An exposed β-strand beside a helix poses a mixed chemical problem: a binder must deal with backbone groups, aliphatic side chains, histidines and several glutamates, all close together. Here that surface belongs to a Marinilabiliaceae protein annotated as required for attachment to host cells, and the binder is a nanobody.

Target sequence: MRKEVGIWLDTNKAVLVSLMDGNNESVQVLESEVESRTRFPGEKKNSRMGSLLTNADDNKVTNRKKQQKHHYYQEIMKHVGSEVNALYLFGPSKAKIELEKELKENAHFSHTDINVESADKMTEKQMIARVRNYFETQKNGKHDKVVH

Starting nanobody: QVQLVESGGGLVQAGDSLRLSCAASGRISSTYPMAWFRQAPGKEREFVAAISGIVGIAYYADSVRGRFTISKDNAKNTVNLRMNSLKSEDTAIYYCAASRLVTTRPSRWKEYVEYWGQGTQVTVSS

Residues are numbered sequentially along each chain, not by an antibody scheme. All structures and outcomes are computed, so experiments might tell a different story.

What does p.Tyr112Phe do to binding? It weakens predicted binding relative to the starting design. In the binder's CDR3, Tyr112 only grazes target Lys13, Val29 and Glu31. Phenylalanine lacks its hydroxyl, and the variant cannot be placed reliably on the target, a cost that such faint contacts do not explain.

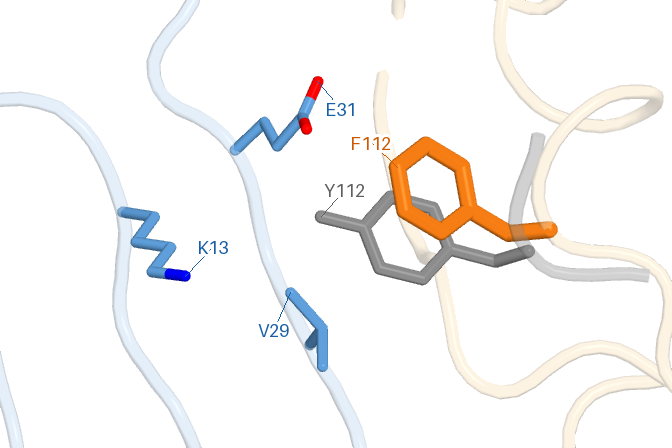
The change p.Tyr112Phe, with the old side chain gray, the new one orange, and target Lys13, Val29 and Glu31 blue. Throughout, dashed lines are the polar contacts of just the one model drawn; the text counts only contacts that most of the models share.

Does p.Tyr59Asn make a better or a worse binder? Neither; predicted binding stays comparable, and the starting design remains the running best. Tyr59 in CDR2 hydrogen-bonds to target Glu75 and His79 and rests against the histidine. The shorter asparagine holds no lasting contact, and binder Pro33 and Gly53 let go of target Gln28, suggesting that these interactions are dispensable.

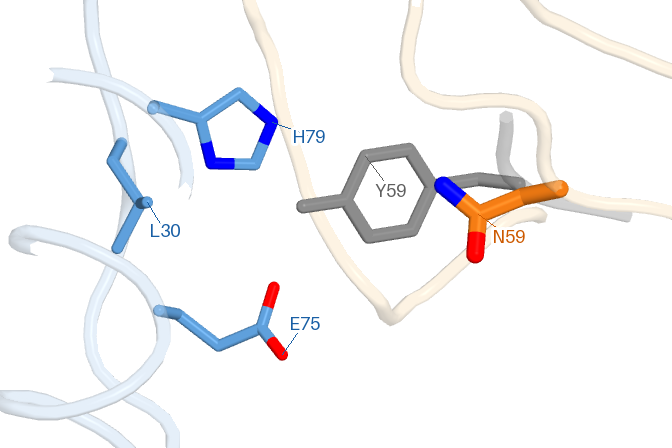
The change p.Tyr59Asn beside target Leu30, Glu75 and His79.

What is the predicted effect of p.Thr103Glu on binding? Negative. Thr103 in CDR3 lies against target Glu31 and hydrogen-bonds to its backbone. With glutamate, no dependable binding arrangement emerges, plausibly because a longer, negatively charged side chain meets an already acidic patch.

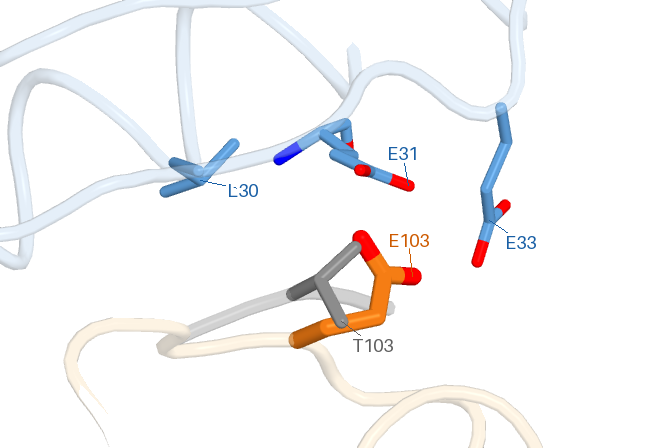
The change p.Thr103Glu with target Leu30, Glu31 and Glu33.

Is the p.Leu101Val variant expected to keep, gain or lose binding? It is likely to gain, and it becomes the running best. Leu101 in CDR3 touches target Val29 and Glu31, whereas valine keeps only Val29. Meanwhile, binder Val102 gains contact with target Gln28, and binder Thr103 hydrogen-bonds to the Glu31 side chain. A compact residue that favors extended backbone may help its neighbors settle along the target strand.

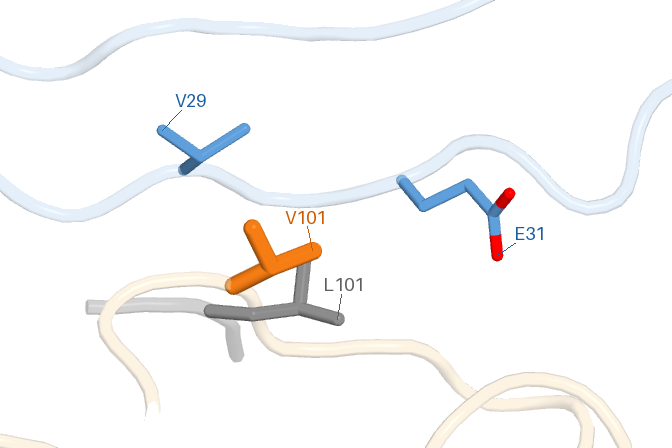
The change p.Leu101Val near target Val29 and Glu31.

Is p.Ile57Ala harmful or helpful to the complex? Very harmful, the prediction says. Ile57 in CDR2 leans on His79 in the target helix, and with alanine the nanobody finds no convincing position. A methyl group probably offers too little nonpolar surface to cover the histidine ring.

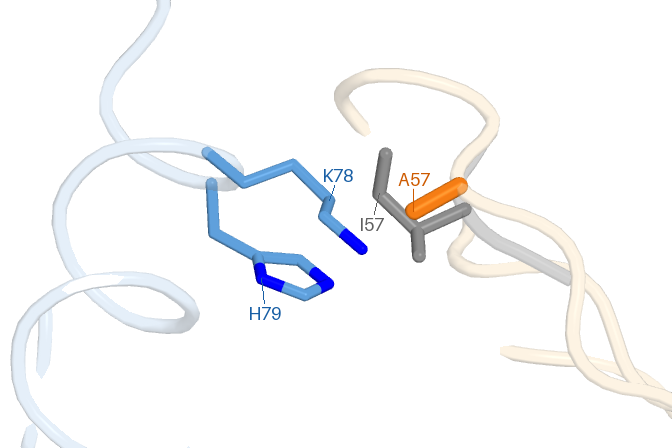
The change p.Ile57Ala with target Lys78 and His79.

Should p.Tyr112Asn be considered a gain-of-binding variant? No, predicted binding is about level, so tyrosine stays. In the running best, Tyr112 touches and hydrogen-bonds to target Glu31, which asparagine scarcely reaches. Binder Thr103 also loses its hydrogen bond to Glu31, while binder Val101 gains contact there. The ring appears unnecessary. Polarity might explain why asparagine is tolerated and phenylalanine is not, though the two enter different designs.

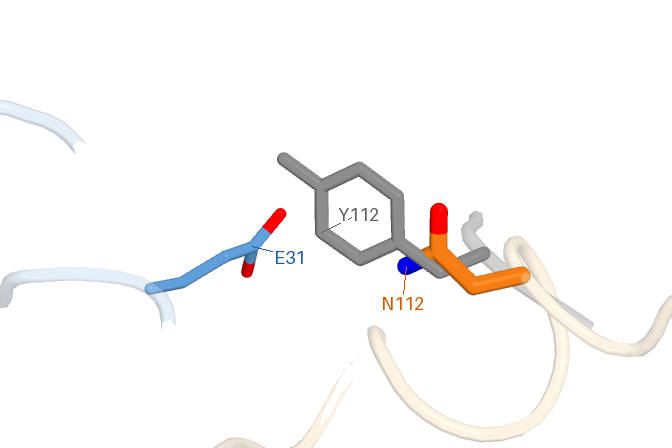
The change p.Tyr112Asn beside target Glu31.

What does p.Thr103Arg do to binding? It weakens modelled binding. Threonine's hydrogen bond to target Glu31 gives way to salt bridges with target Glu31 and Glu124 and contact with Val29. But the nanobody shifts, picking up target Met20, Glu25 and Val27 while losing contacts with Ser26, Gln28 and His79. Complementary charge apparently cannot make up for the fit of a small polar residue.

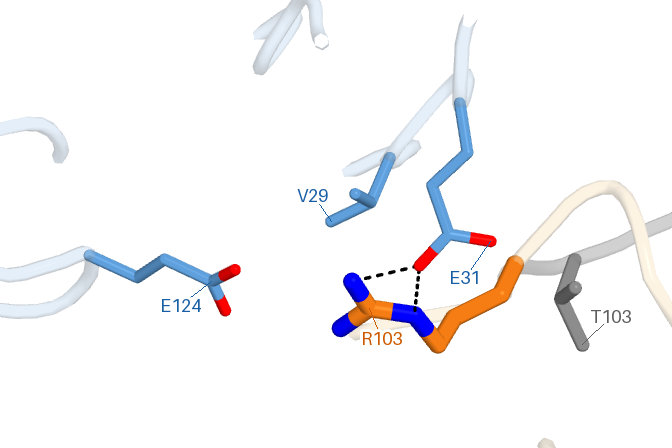
The change p.Thr103Arg, with the old binder overlaid on the new pose, near target Val29, Glu31 and Glu124.

Does p.Pro33Leu turn this into a better or a worse binder? A far better one in the prediction, and the change is carried forward. Pro33 in CDR1 touches target Gln28, yet leucine has no persistent partner. Instead, binder Thr31 moves from target Ser26 to Val27 and Gln28, hydrogen-bonding to the Val27 backbone, while binder Val55 and Tyr59 lose interactions with target His79. Removing proline's constraint may let the loop seat better.

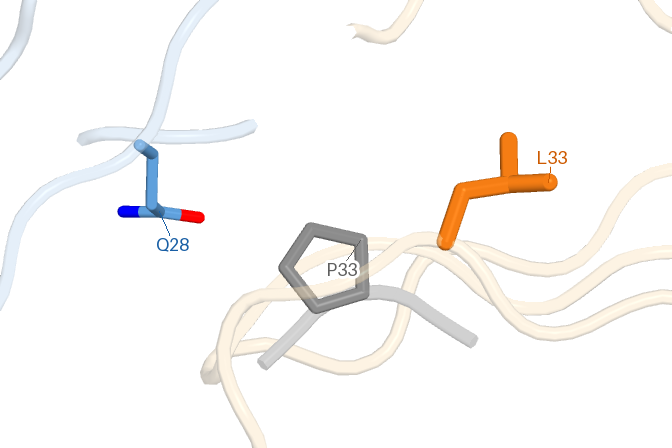
The change p.Pro33Leu with target Gln28.

How is p.Thr104Leu predicted to affect binding? Positively, so leucine joins the running best. Both residues at this CDR3 position pair backbones with target Glu31 and touch Tyr72 and Glu75. Leucine gives up a hydrogen bond to the target's Glu33 backbone but adds packing against Ser32, Glu33 and His71, probably filling the space between strand and helix better. Binder Thr103 gains a hydrogen bond to target Glu31, although binder Thr31 and Ile54 lose theirs to target Val27 and Gln28.

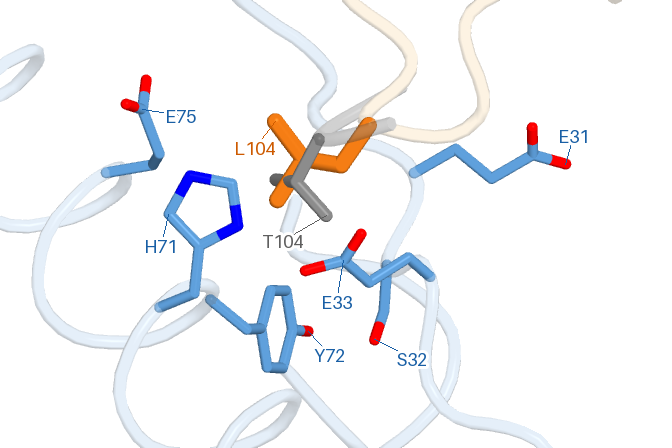
The change p.Thr104Leu among target Glu31, Ser32, Glu33, His71, Tyr72 and Glu75.

Should we expect p.Leu104Ile to keep, gain or lose binding? It is likely to lose a great deal. Isoleucine preserves the backbone pairing and most of the packing, but misses target Glu33, and binder Thr103 loses its hydrogen bond to target Glu31. Branching next to the backbone, which threonine shares, may fit this space poorly.

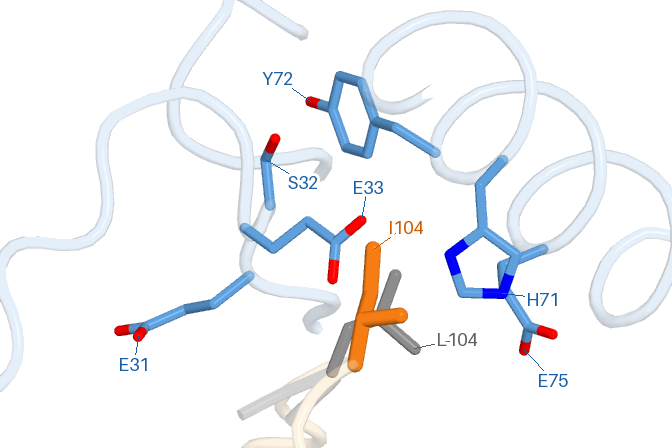
The change p.Leu104Ile among target Glu31, Ser32, Glu33, His71, Tyr72 and Glu75.

Does p.Val101Phe help or harm the complex? It harms the modelled complex severely. Phenylalanine meets target Val29 as valine does, but binder Leu104 loses touch with target His71. The bulky ring may disturb how the rest of CDR3 sits.

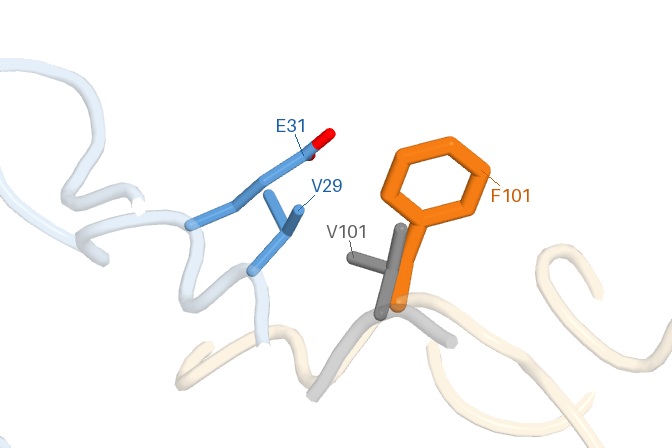
The change p.Val101Phe near target Val29 and Glu31.

Does p.Val101Lys count as a gain-of-binding variant? No, predicted binding falls sharply. Lysine keeps the contact with target Val29 and forms no salt bridge with nearby Glu31. The contacts leave the loss unexplained, though leucine, phenylalanine and lysine all trailing valine suggests a preference for compactness.

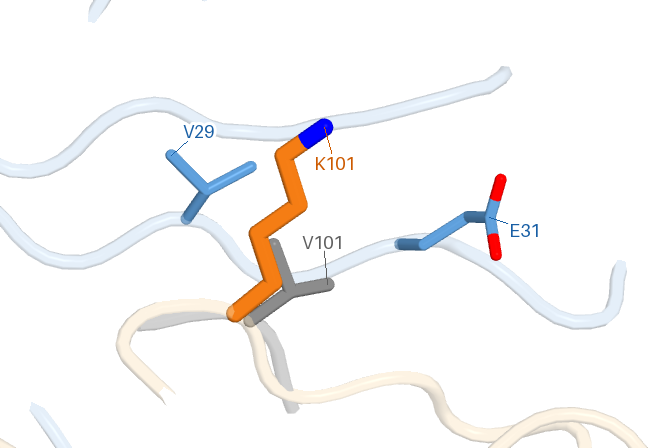
The change p.Val101Lys near target Val29 and Glu31.

What does p.Leu104Pro do to binding? It greatly weakens computed binding. Proline touches target Glu31, Ser32 and Glu33, but loses leucine's backbone pairing with Glu31 and its reach to His71, Tyr72 and Glu75. Binder Arg105 also leaves target Glu33. Proline has no amide hydrogen to donate and only a short ring, which probably costs it both strand and helix despite new contacts elsewhere.

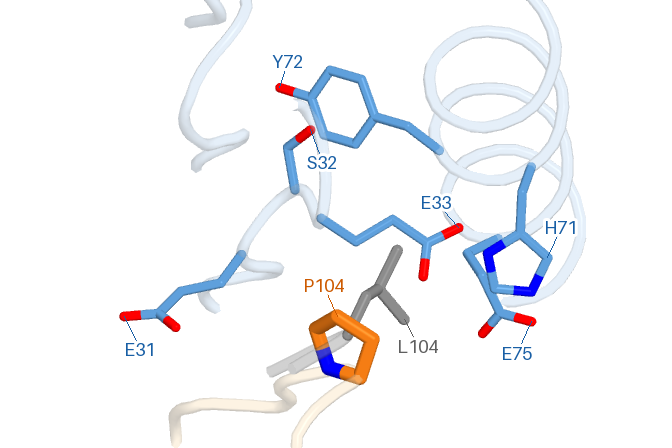
The change p.Leu104Pro among target Glu31, Ser32, Glu33, His71, Tyr72 and Glu75.

Is the binder better or worse with p.Ser52Tyr? Much worse, as modelled. Ser52 in CDR2 hydrogen-bonds to target His79. Tyrosine trades that bond for one to target Gln28 and lies against both residues, while binder Thr31 and Val102 also gain contacts. The added contacts do not pay off, perhaps because this spot suits a small hydroxyl group aimed at the histidine.

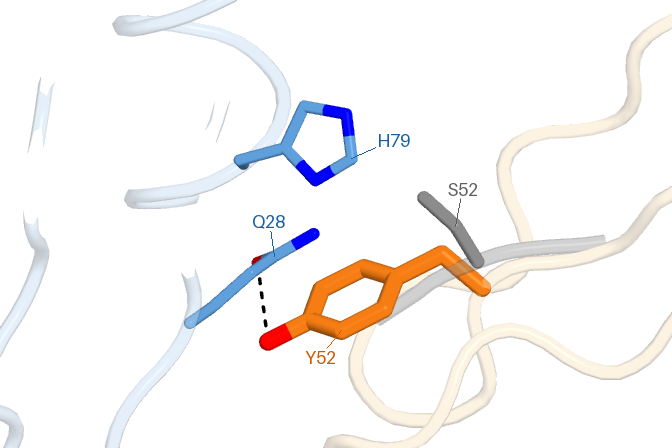
The change p.Ser52Tyr with target Gln28 and His79.

What is the expected effect of p.Tyr59Lys on binding? Neutral, and tyrosine is retained. A salt bridge replaces the hydrogen bond to target Glu75, and binder Thr31 slips off target Ser26. Together with the asparagine round, this points to a tolerant position.

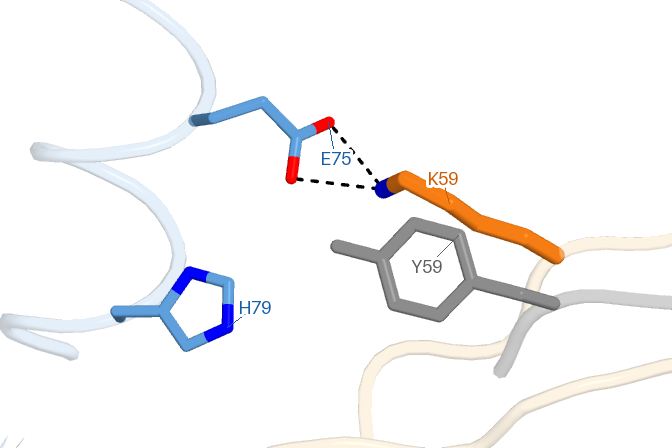
The change p.Tyr59Lys beside target Glu75 and His79.

Is p.Ser52Lys expected to keep, gain or lose binding? It is likely to lose heavily. Where serine hydrogen-bonds to target His79, lysine yields no trustworthy model of the complex. As with tyrosine, a long side chain may be too much for this position.

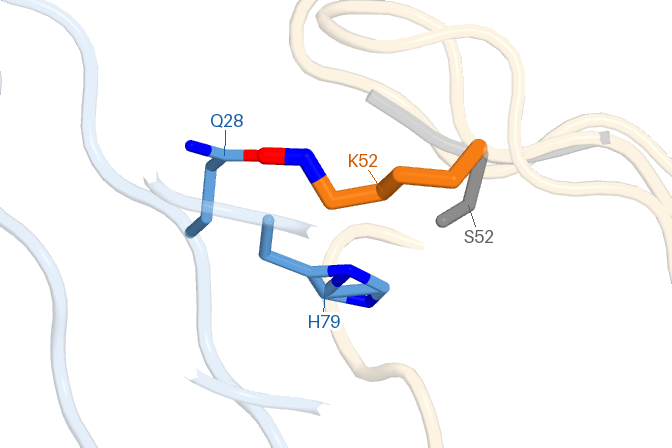
The change p.Ser52Lys with target Gln28 and His79.

Is p.Ile57Ser harmful or helpful? Harmful to predicted binding. Isoleucine sits against target Lys78 and His79, which serine merely brushes. Like the alanine round, this suggests a need for enough hydrocarbon to cover the lysine's aliphatic stem and the histidine ring.

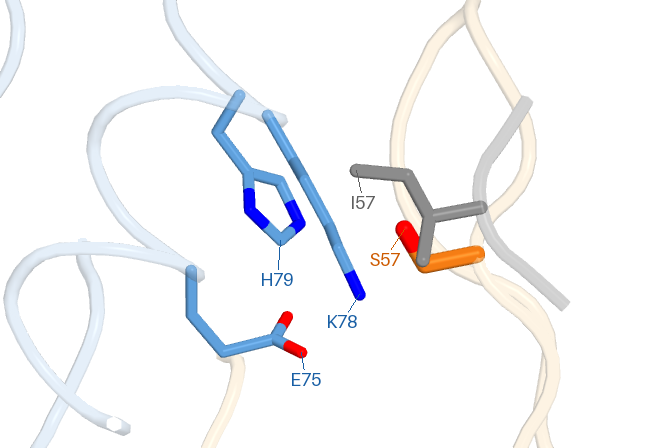
The change p.Ile57Ser near target Glu75, Lys78 and His79.

Should p.Leu33Ala be considered a gain-of-binding variant? Yes, it gains predicted binding and is kept. Neither residue makes sustained contact with the target, but binder Val102 now reaches target His79. The benefit seems indirect, and it suggests that the earlier gain here comes from removing proline rather than from leucine's bulk.

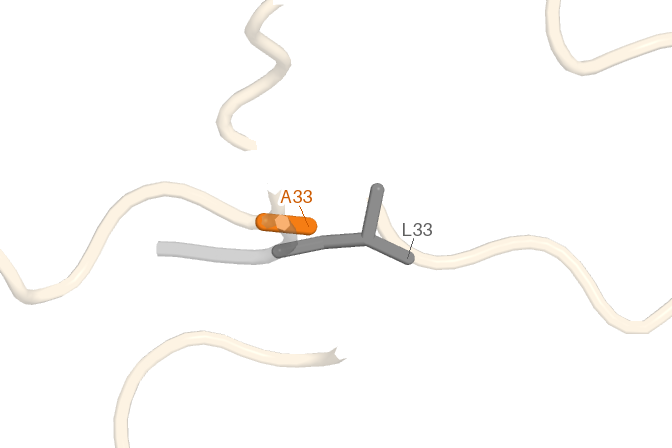
The change p.Leu33Ala, with no target residue close enough to be drawn.

The best design overall carries p.Pro33Ala, p.Leu101Val and p.Thr104Leu. It is predicted to bind far better than the starting nanobody, and its interface is modelled with confidence.

Final sequence: QVQLVESGGGLVQAGDSLRLSCAASGRISSTYAMAWFRQAPGKEREFVAAISGIVGIAYYADSVRGRFTISKDNAKNTVNLRMNSLKSEDTAIYYCAASRVVTLRPSRWKEYVEYWGQGTQVTVSS

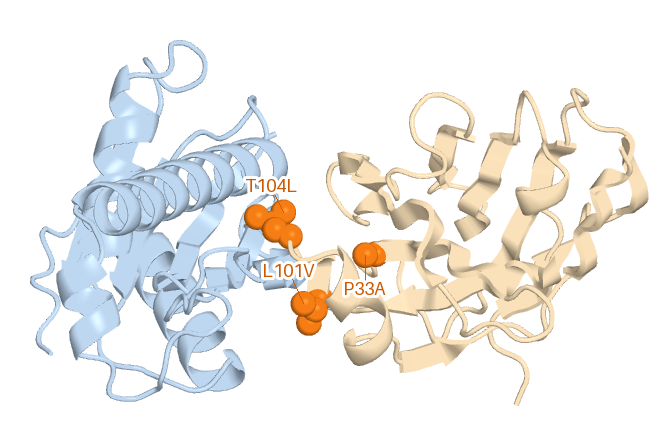
The final complex, with the target pale blue, the binder pale orange and the side chains that differ from the start as orange spheres.

Against this target, the predictions favor a CDR3 that pairs with the exposed strand, using the backbones of binder Val102 and Leu104 to hydrogen-bond to target Val29 and Glu31. Along that stretch of the binder, they prefer compact valine at 101, small polar threonine at 103, and leucine at 104 to reach across to the helix. Binder Arg108 and Tyr112 also engage target Glu31, though the arginine's importance is untested.

In CDR2, the predictions favor a small hydrogen-bonding serine at 52 and a substantial aliphatic residue at 57, both facing target His79, while position 59 accepts quite different polar side chains. In CDR1, alanine fares best of the residues tried at 33, even without a steady target contact.

They argue against proline at binder positions 33 and 104, long or bulky side chains at 52 and 101, small ones at 57, isoleucine at 104 and phenylalanine at 112. Acidic as the site is, no added lysine or arginine improves predicted binding, and either charge at 103 lowers it, so shape and backbone pairing appear to be the better guides.